# Mutations at a nanobody interface with a Bacillota DNA circulation protein

A loop proline, flanked by a glutamate and a lysine, marked the site examined on the target, a DNA circulation N-terminal domain-containing protein from Bacillota. The site also took in the preceding strand and a helical face bearing phenylalanines and lysines.

Target sequence: MDKLKYKTFVWPHNPTVYKEEYLREPQYYKGDDGEYYFDAMGDEKLTITGTGAFFGDDAFTQFKKLAKLFQETTPGNLEHPVWGIRYCYLTGLEMTQEPKDNYVSYRFTFTGAQTNGVVPR

Starting nanobody (VHH) sequence: QVQLVESGGGLVQPGGSLRLSCAASRSISNAIYLGWYRQAPGKERESVASHQLRSPPKYADSVKGRFTISRDNAKNTVYLQMNSLKPEDTAVYYCTTFLFDDEPPSWGQGTQVTVSS

Backbone model:
Amino acid sequence: MDKLKYKTFVWPHNPTVYKEEYLREPQYYKGDDGEYYFDAMGDEKLTITGTGAFFGDDAFTQFKKLAKLFQETTPGNLEHPVWGIRYCYLTGLEMTQEPKDNYVSYRFTFTGAQTNGVVPR
Amino acid sequence: QVQLVESGGGLVQPGGSLRLSCAASRSISNAIYLGWYRQAPGKERESVASHQLRSPPKYADSVKGRFTISRDNAKNTVYLQMNSLKPEDTAVYYCTTFLFDDEPPSWGQGTQVTVSS
């Protein structure tokens, strides 16, 4: 698979920018001596952002498919041809310019749905 | 296809205000994109304000704090309130809509805004 896919939508051309960001925040407690000590590692937080464009006479049709998925409140599999599968909500979607003939520029944001790495079927 | 009619343009002094209206021929309550762009003679078109899906409105840096996009779903109308107008706001302003139940997006014929003393 050489194309990005989210649920039923397959990108006709992959985004020009795709970024995965994984963060964990250490948690500390303050000891009786006034010093801070590691307590635990916080949950992993995954944010995925991307930008790109759809071209041609189906450009708006393709963006509309993503917009319909954006209206859904359920997570799904984001399948990247290199980085594999992430279980995510589509939490941001926008056109980055006014609509033009046969052209849509877009930006998206996915937010990881799992804090323990389990991916439901 | 959605038909759009812009109105509310005109001549205004610097520092003045105008409210542009964009009447749509069908419901805009479930829109993907509602927005305004402008074009002055000899210049590239510029996105001014947009309201997309469930996201907050967005504005060009040049109009932030001065312009406000809004809508009245009962009247199928999109508005652009323009305050503290400057000569550089002089342009033809166009309304744009993209609806879930219609393709392609629609554009109006434009309304002229001229800011001059």

Residues are numbered sequentially along each chain rather than by an antibody scheme. On the target, the proline was P99, the strand included L93 to M95, and the helical face ran from F60 to Q71. A script chose the mutations, all in the binder, and applied them to the best design so far, termed the reference. All structures and outcomes were computed rather than measured, and real binding may differ.

## Variant 1: F100L/P104E

In CDR3, F100 lay against target A67, K68 and Q71 and formed a backbone hydrogen bond to K64, while P104 had no consistent partner. Predicted affinity with F100L/P104E was severely compromised. The leucine retained only target K68, and the glutamate grazed F60. Loss of aromatic coverage of the helix was a plausible cause, although the two mutations were not separated.

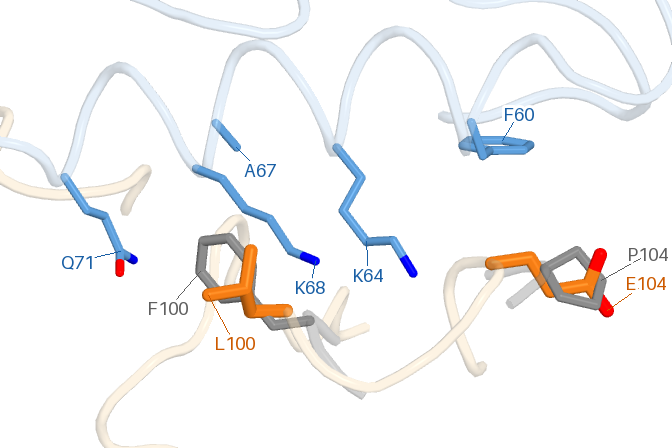
F100L/P104E near target F60, K64, A67, K68 and Q71, with old side chains in gray, new ones in orange and target residues in blue. Throughout, dashed lines are the polar contacts of just the one model drawn; the text goes by what most predictions agree on, which may be fewer bonds.

## Variant 2: D102Y

D102 in CDR3 made only marginal contact with target K64. In the model, D102Y looked like neither a better nor a worse binder than the reference, which was retained. The tyrosine found no lasting partner, and binder F98 lost contact with target K64, apparently at little cost.

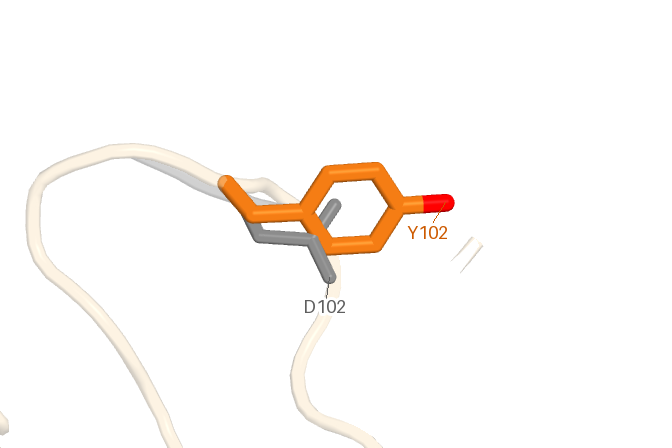
D102Y, with no target residue near enough to be drawn.

## Variant 3: N30F/F100V

N30 in CDR1 brushed target Q71, and F100 in CDR3 covered the helix around A67 and K68. With N30F/F100V, the binder's predicted hold on the target loosened greatly. The complex could not be modelled reliably, so no contacts were available to explain the result or assign it to either mutation.

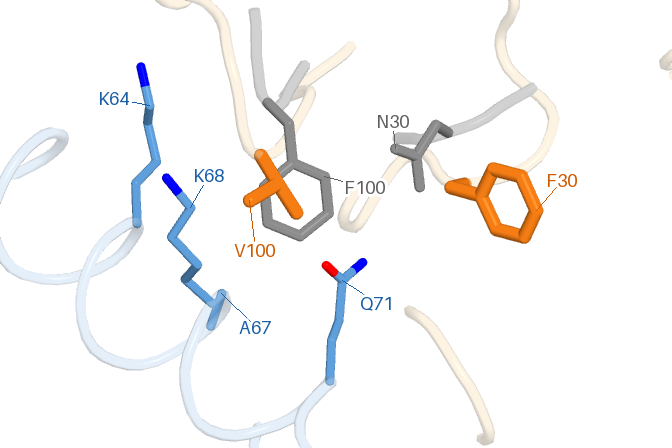
N30F/F100V with target K64, A67, K68 and Q71.

## Variant 4: Y33W

Y33 in CDR1 spanned the target's strand and loop, touching M95, E98 and P99. Y33W was predicted to reduce affinity sharply. The tryptophan met target M95 and Q97 instead, and binder R45 and T96 lost their packing against the loop. The larger ring probably fitted this junction less well.

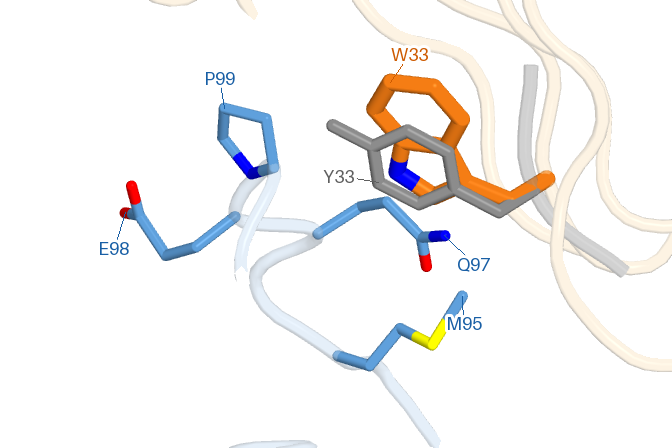
Y33W beside target M95, Q97, E98 and P99.

## Variant 5: Y33F/L99I

Y33F/L99I removed the hydroxyl from the same tyrosine and altered a CDR3 leucine that skimmed target K64. Computed binding worsened. Of the tyrosine's target partners, the phenylalanine kept only P99, while the isoleucine made no persistent contact. The hydroxyl may have helped to orient the ring, but L99I could also have contributed.

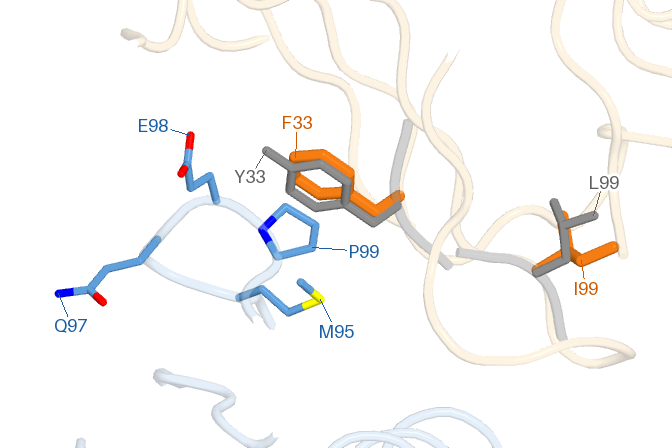
Y33F/L99I with target M95, Q97, E98 and P99.

## Variant 6: Y33G/L53F

Y33G/L53F removed the side chain lying over target M95, E98 and P99 and enlarged a CDR2 leucine that touched target F70 and L93. Expected affinity was compromised. The glycine made no stable contact, whereas the phenylalanine added target F63 and A67 to the leucine's partners. The gap left beside the loop probably outweighed any gain on the helix.

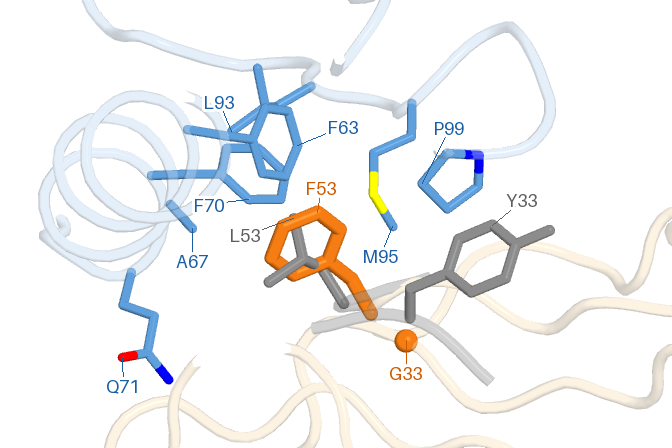
Y33G/L53F among target F63, A67, F70, Q71, L93, M95 and P99.

## Variant 7: F98W

F98 in CDR3 rested against target F60 and K64. In the prediction, F98W looked like a far worse binder than the reference. The tryptophan kept target F60 and exchanged K64 for F63 and M95, while binder R45 and T96 lost packing against target E98 and P99, respectively. The added bulk may have shifted the binder on the loop.

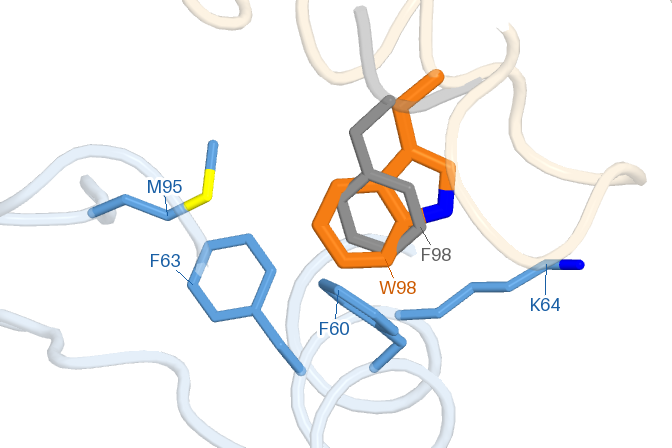
F98W beside target F60, F63, K64 and M95.

## Variant 8: L53F/F100W

L53F/F100W enlarged both the CDR2 residue on target F70 and L93 and the CDR3 residue on target A67, K68 and Q71. The binder's modelled hold tightened, and this variant became the reference.

F53 again extended to target F63 and A67, and W100 preserved its predecessor's contacts, including the backbone hydrogen bond to target K64. Binder R45, F98 and E103 gained packing against target K100, M95 and F60, respectively, although binder R54 lost its hydrogen bond to target Q71. Broader rings probably buried more of the helix, where a small alanine leaves room for them, but this comparison did not apportion the gain.

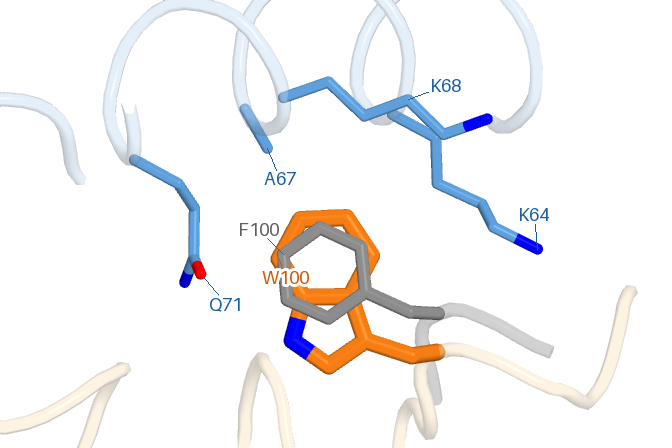
The F100W mutation beside target K64, A67, K68 and Q71.

## Variant 9: D102Y

In the new reference, D102 still only grazed target K64. This time, D102Y was predicted to reduce affinity. The tyrosine's contact was equally marginal, but binder R45 and W107 parted from target K100, and binder E103 lost a hydrogen bond to the backbone of target T61. The effect seemed indirect, and it showed that a mutation tolerated in one background can be costly in another.

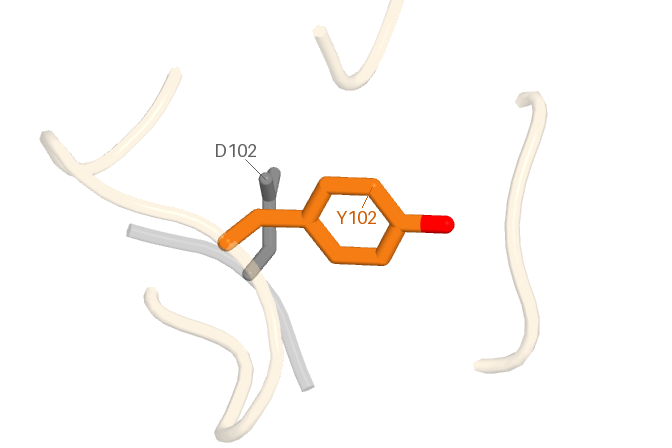
D102Y, with no target residue within drawing distance.

## Variant 10: F53M

F53M replaced the CDR2 ring that lay among target F63, A67, F70 and L93. Predicted binding worsened markedly. The methionine reached only target F70 and L93, as the original leucine had. This single mutation suggested that hydrophobicity alone was insufficient, and that a flat, rigid ring filled the patch better than a flexible chain.

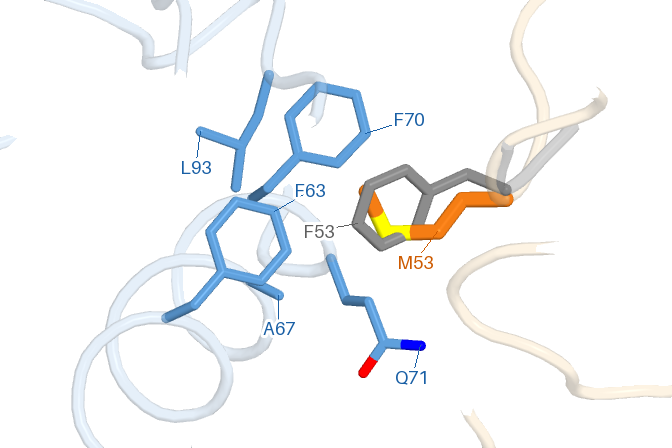
F53M among target F63, A67, F70, Q71 and L93.

## Variant 11: W100V

W100 covered target A67, K68 and Q71, with its backbone bonded to K64. Computed affinity with W100V was heavily compromised. The valine touched only target K68, and the hydrogen bond disappeared. A short, branched side chain probably could not span the helical surface or hold CDR3 in place against it.

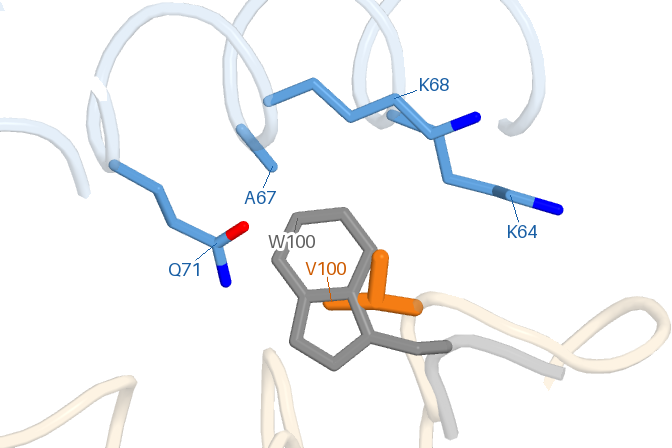
W100V beside target K64, A67, K68 and Q71.

## Variant 12: P104A

In the reference, P104 in CDR3 sat against target F60. As modelled, P104A looked like a better binder, and it was carried forward with L53F/F100W as the new reference. The alanine only brushed target F60, and binder E103 lost both its packing there and its hydrogen bonds to target T61. These losses did not explain the gain; removing proline's backbone constraint may have let CDR3 settle more favorably.

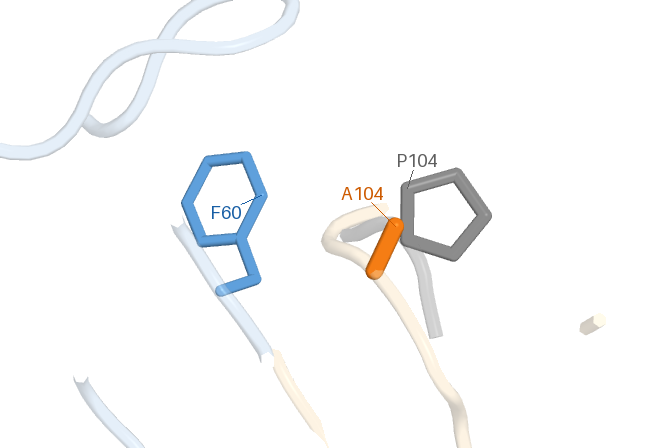
P104A next to target F60.

## Variant 13: Y33W

Y33 still contacted target M95, E98 and P99 in the updated reference. With Y33W, the binder's predicted hold loosened. Here the tryptophan kept all of those partners, so the contacts offered no explanation, although tyrosine was preferred in both backgrounds.

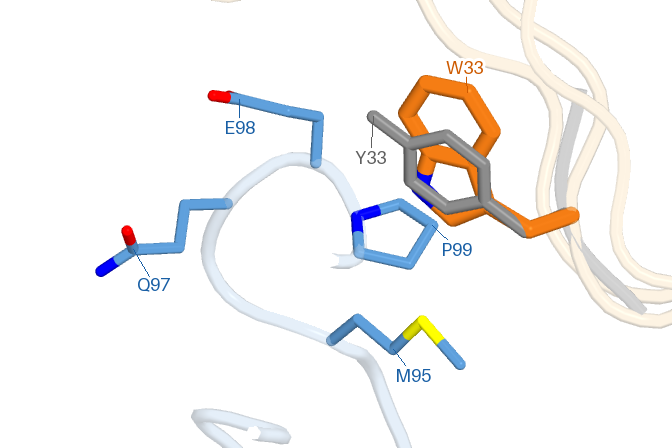
Y33W with target M95, Q97, E98 and P99.

## Variant 14: F53R/W100L

F53 occupied the target's hydrophobic patch around F63 and F70, and W100 covered its neighboring A67, K68 and Q71. F53R/W100L was predicted to reduce affinity greatly. The arginine touched target F70 and Q71 but left F63, A67 and L93. The leucine kept the backbone hydrogen bond but lost target Q71. Both a charge at a nonpolar patch and reduced coverage of the helix could have contributed.

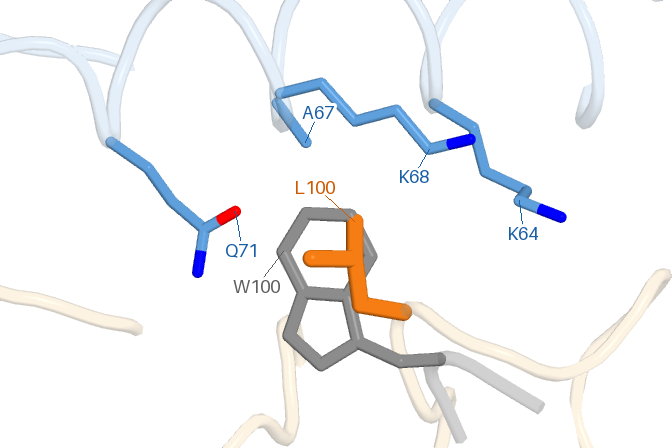
The W100L mutation beside target K64, A67, K68 and Q71.

## Variant 15: I32V/W100F

I32V/W100F shortened a CDR1 residue touching target F63 and K64 and restored the original ring over target A67, K68 and Q71. Modelled binding worsened substantially. The valine retained only target F63, and the phenylalanine leaned on K64 in place of K68. The salt bridge between binder R45 and target E98 also broke. Trimming both side chains may have left the helix underpacked, though their separate effects were unresolved.

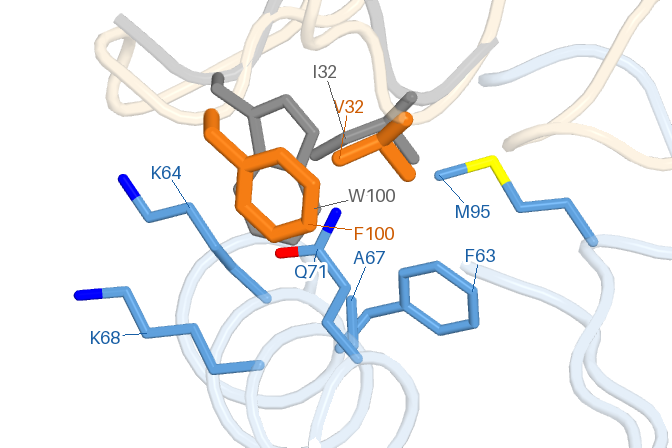
I32V/W100F among target F63, K64, A67, K68, Q71 and M95.

## Variant 16: D102E/P105L

In CDR3, D102 now formed a backbone hydrogen bond to target K64, and P105 lay against target F60 and P99. Predicted affinity with D102E/P105L was severely compromised. Both new residues kept these contacts, but target E98 lost its salt bridge and packing with binder R45, as well as its backbone hydrogen bond with binder S47. Either mutation may have displaced the framework, at a cost that new contacts elsewhere did not repay.

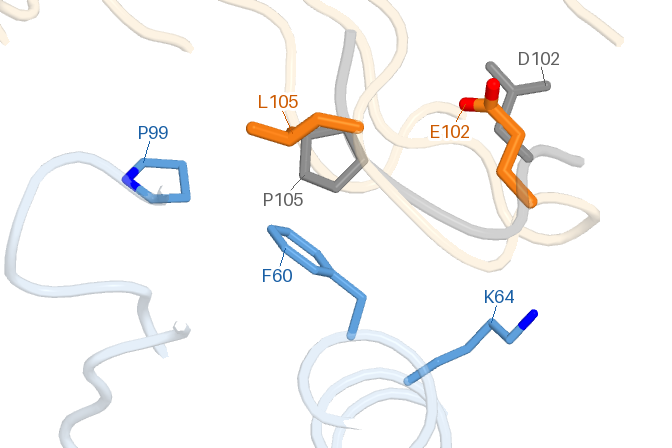
D102E/P105L near target F60, K64 and P99.

## Variant 17: Y33I

Y33I put a branched aliphatic side chain in place of the ring on target M95, E98 and P99. In the model, this variant looked like a much worse binder than the reference. The isoleucine reached only target M95, while binder S47 lost its hydrogen bonds to target E98 and binder T96 parted from target P99. Isoleucine probably lacked the reach and shape to join strand and loop.

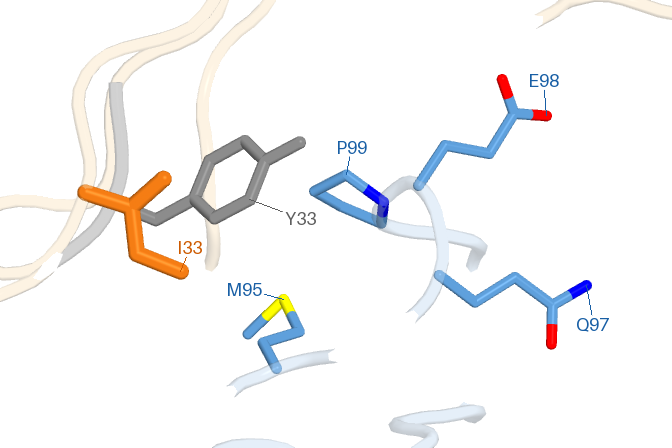
Y33I beside target M95, Q97, E98 and P99.

## L53F/F100W/P104A and the preferences of the site

The best design overall carried L53F/F100W/P104A. It was predicted to bind better than the starting nanobody, and its interface was modelled with confidence.

Final sequence: QVQLVESGGGLVQPGGSLRLSCAASRSISNAIYLGWYRQAPGKERESVASHQFRSPPKYADSVKGRFTISRDNAKNTVYLQMNSLKPEDTAVYYCTTFLWDDEAPSWGQGTQVTVSS

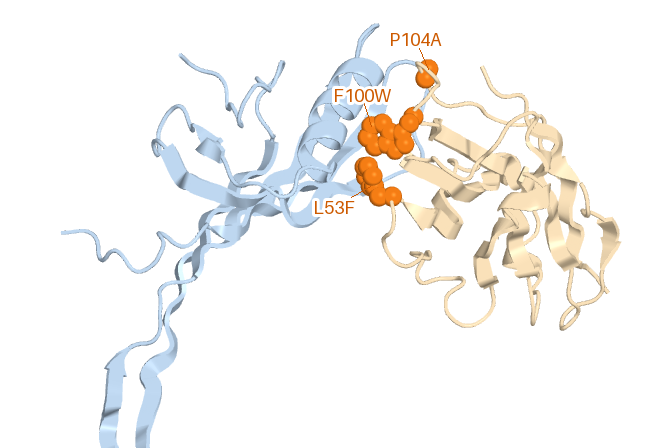
The final complex, with the target in pale blue, the binder in pale orange and the side chains of L53F/F100W/P104A as orange spheres.

The predictions favored a binder with aromatic side chains matched to each part of the site. Phenylalanine at position 53 covered target F63, A67, F70 and L93, and tryptophan at 100 lay along target A67, K68 and Q71. Tyrosine at 33 joined target M95 to E98 and P99, and phenylalanine at 98 met target F60, K64 and M95. Alanine was preferred to proline at binder position 104, despite making little contact.

The favored design also kept polar partners for the target's glutamates, with binder R45 and S47 at E98 and binder K58 at E94, although these positions were never mutated. Binder I32 and P105 were changed only alongside other mutations, so the case for keeping them was weaker.

The predictions argued against smaller or nonaromatic residues at binder positions 53 and 100, tyrosine at 102 once those rings were enlarged, and changes that drew the framework away from target E98 and P99. Size alone was not rewarded, since tryptophan suited position 100 but lowered predicted affinity at both 33 and 98.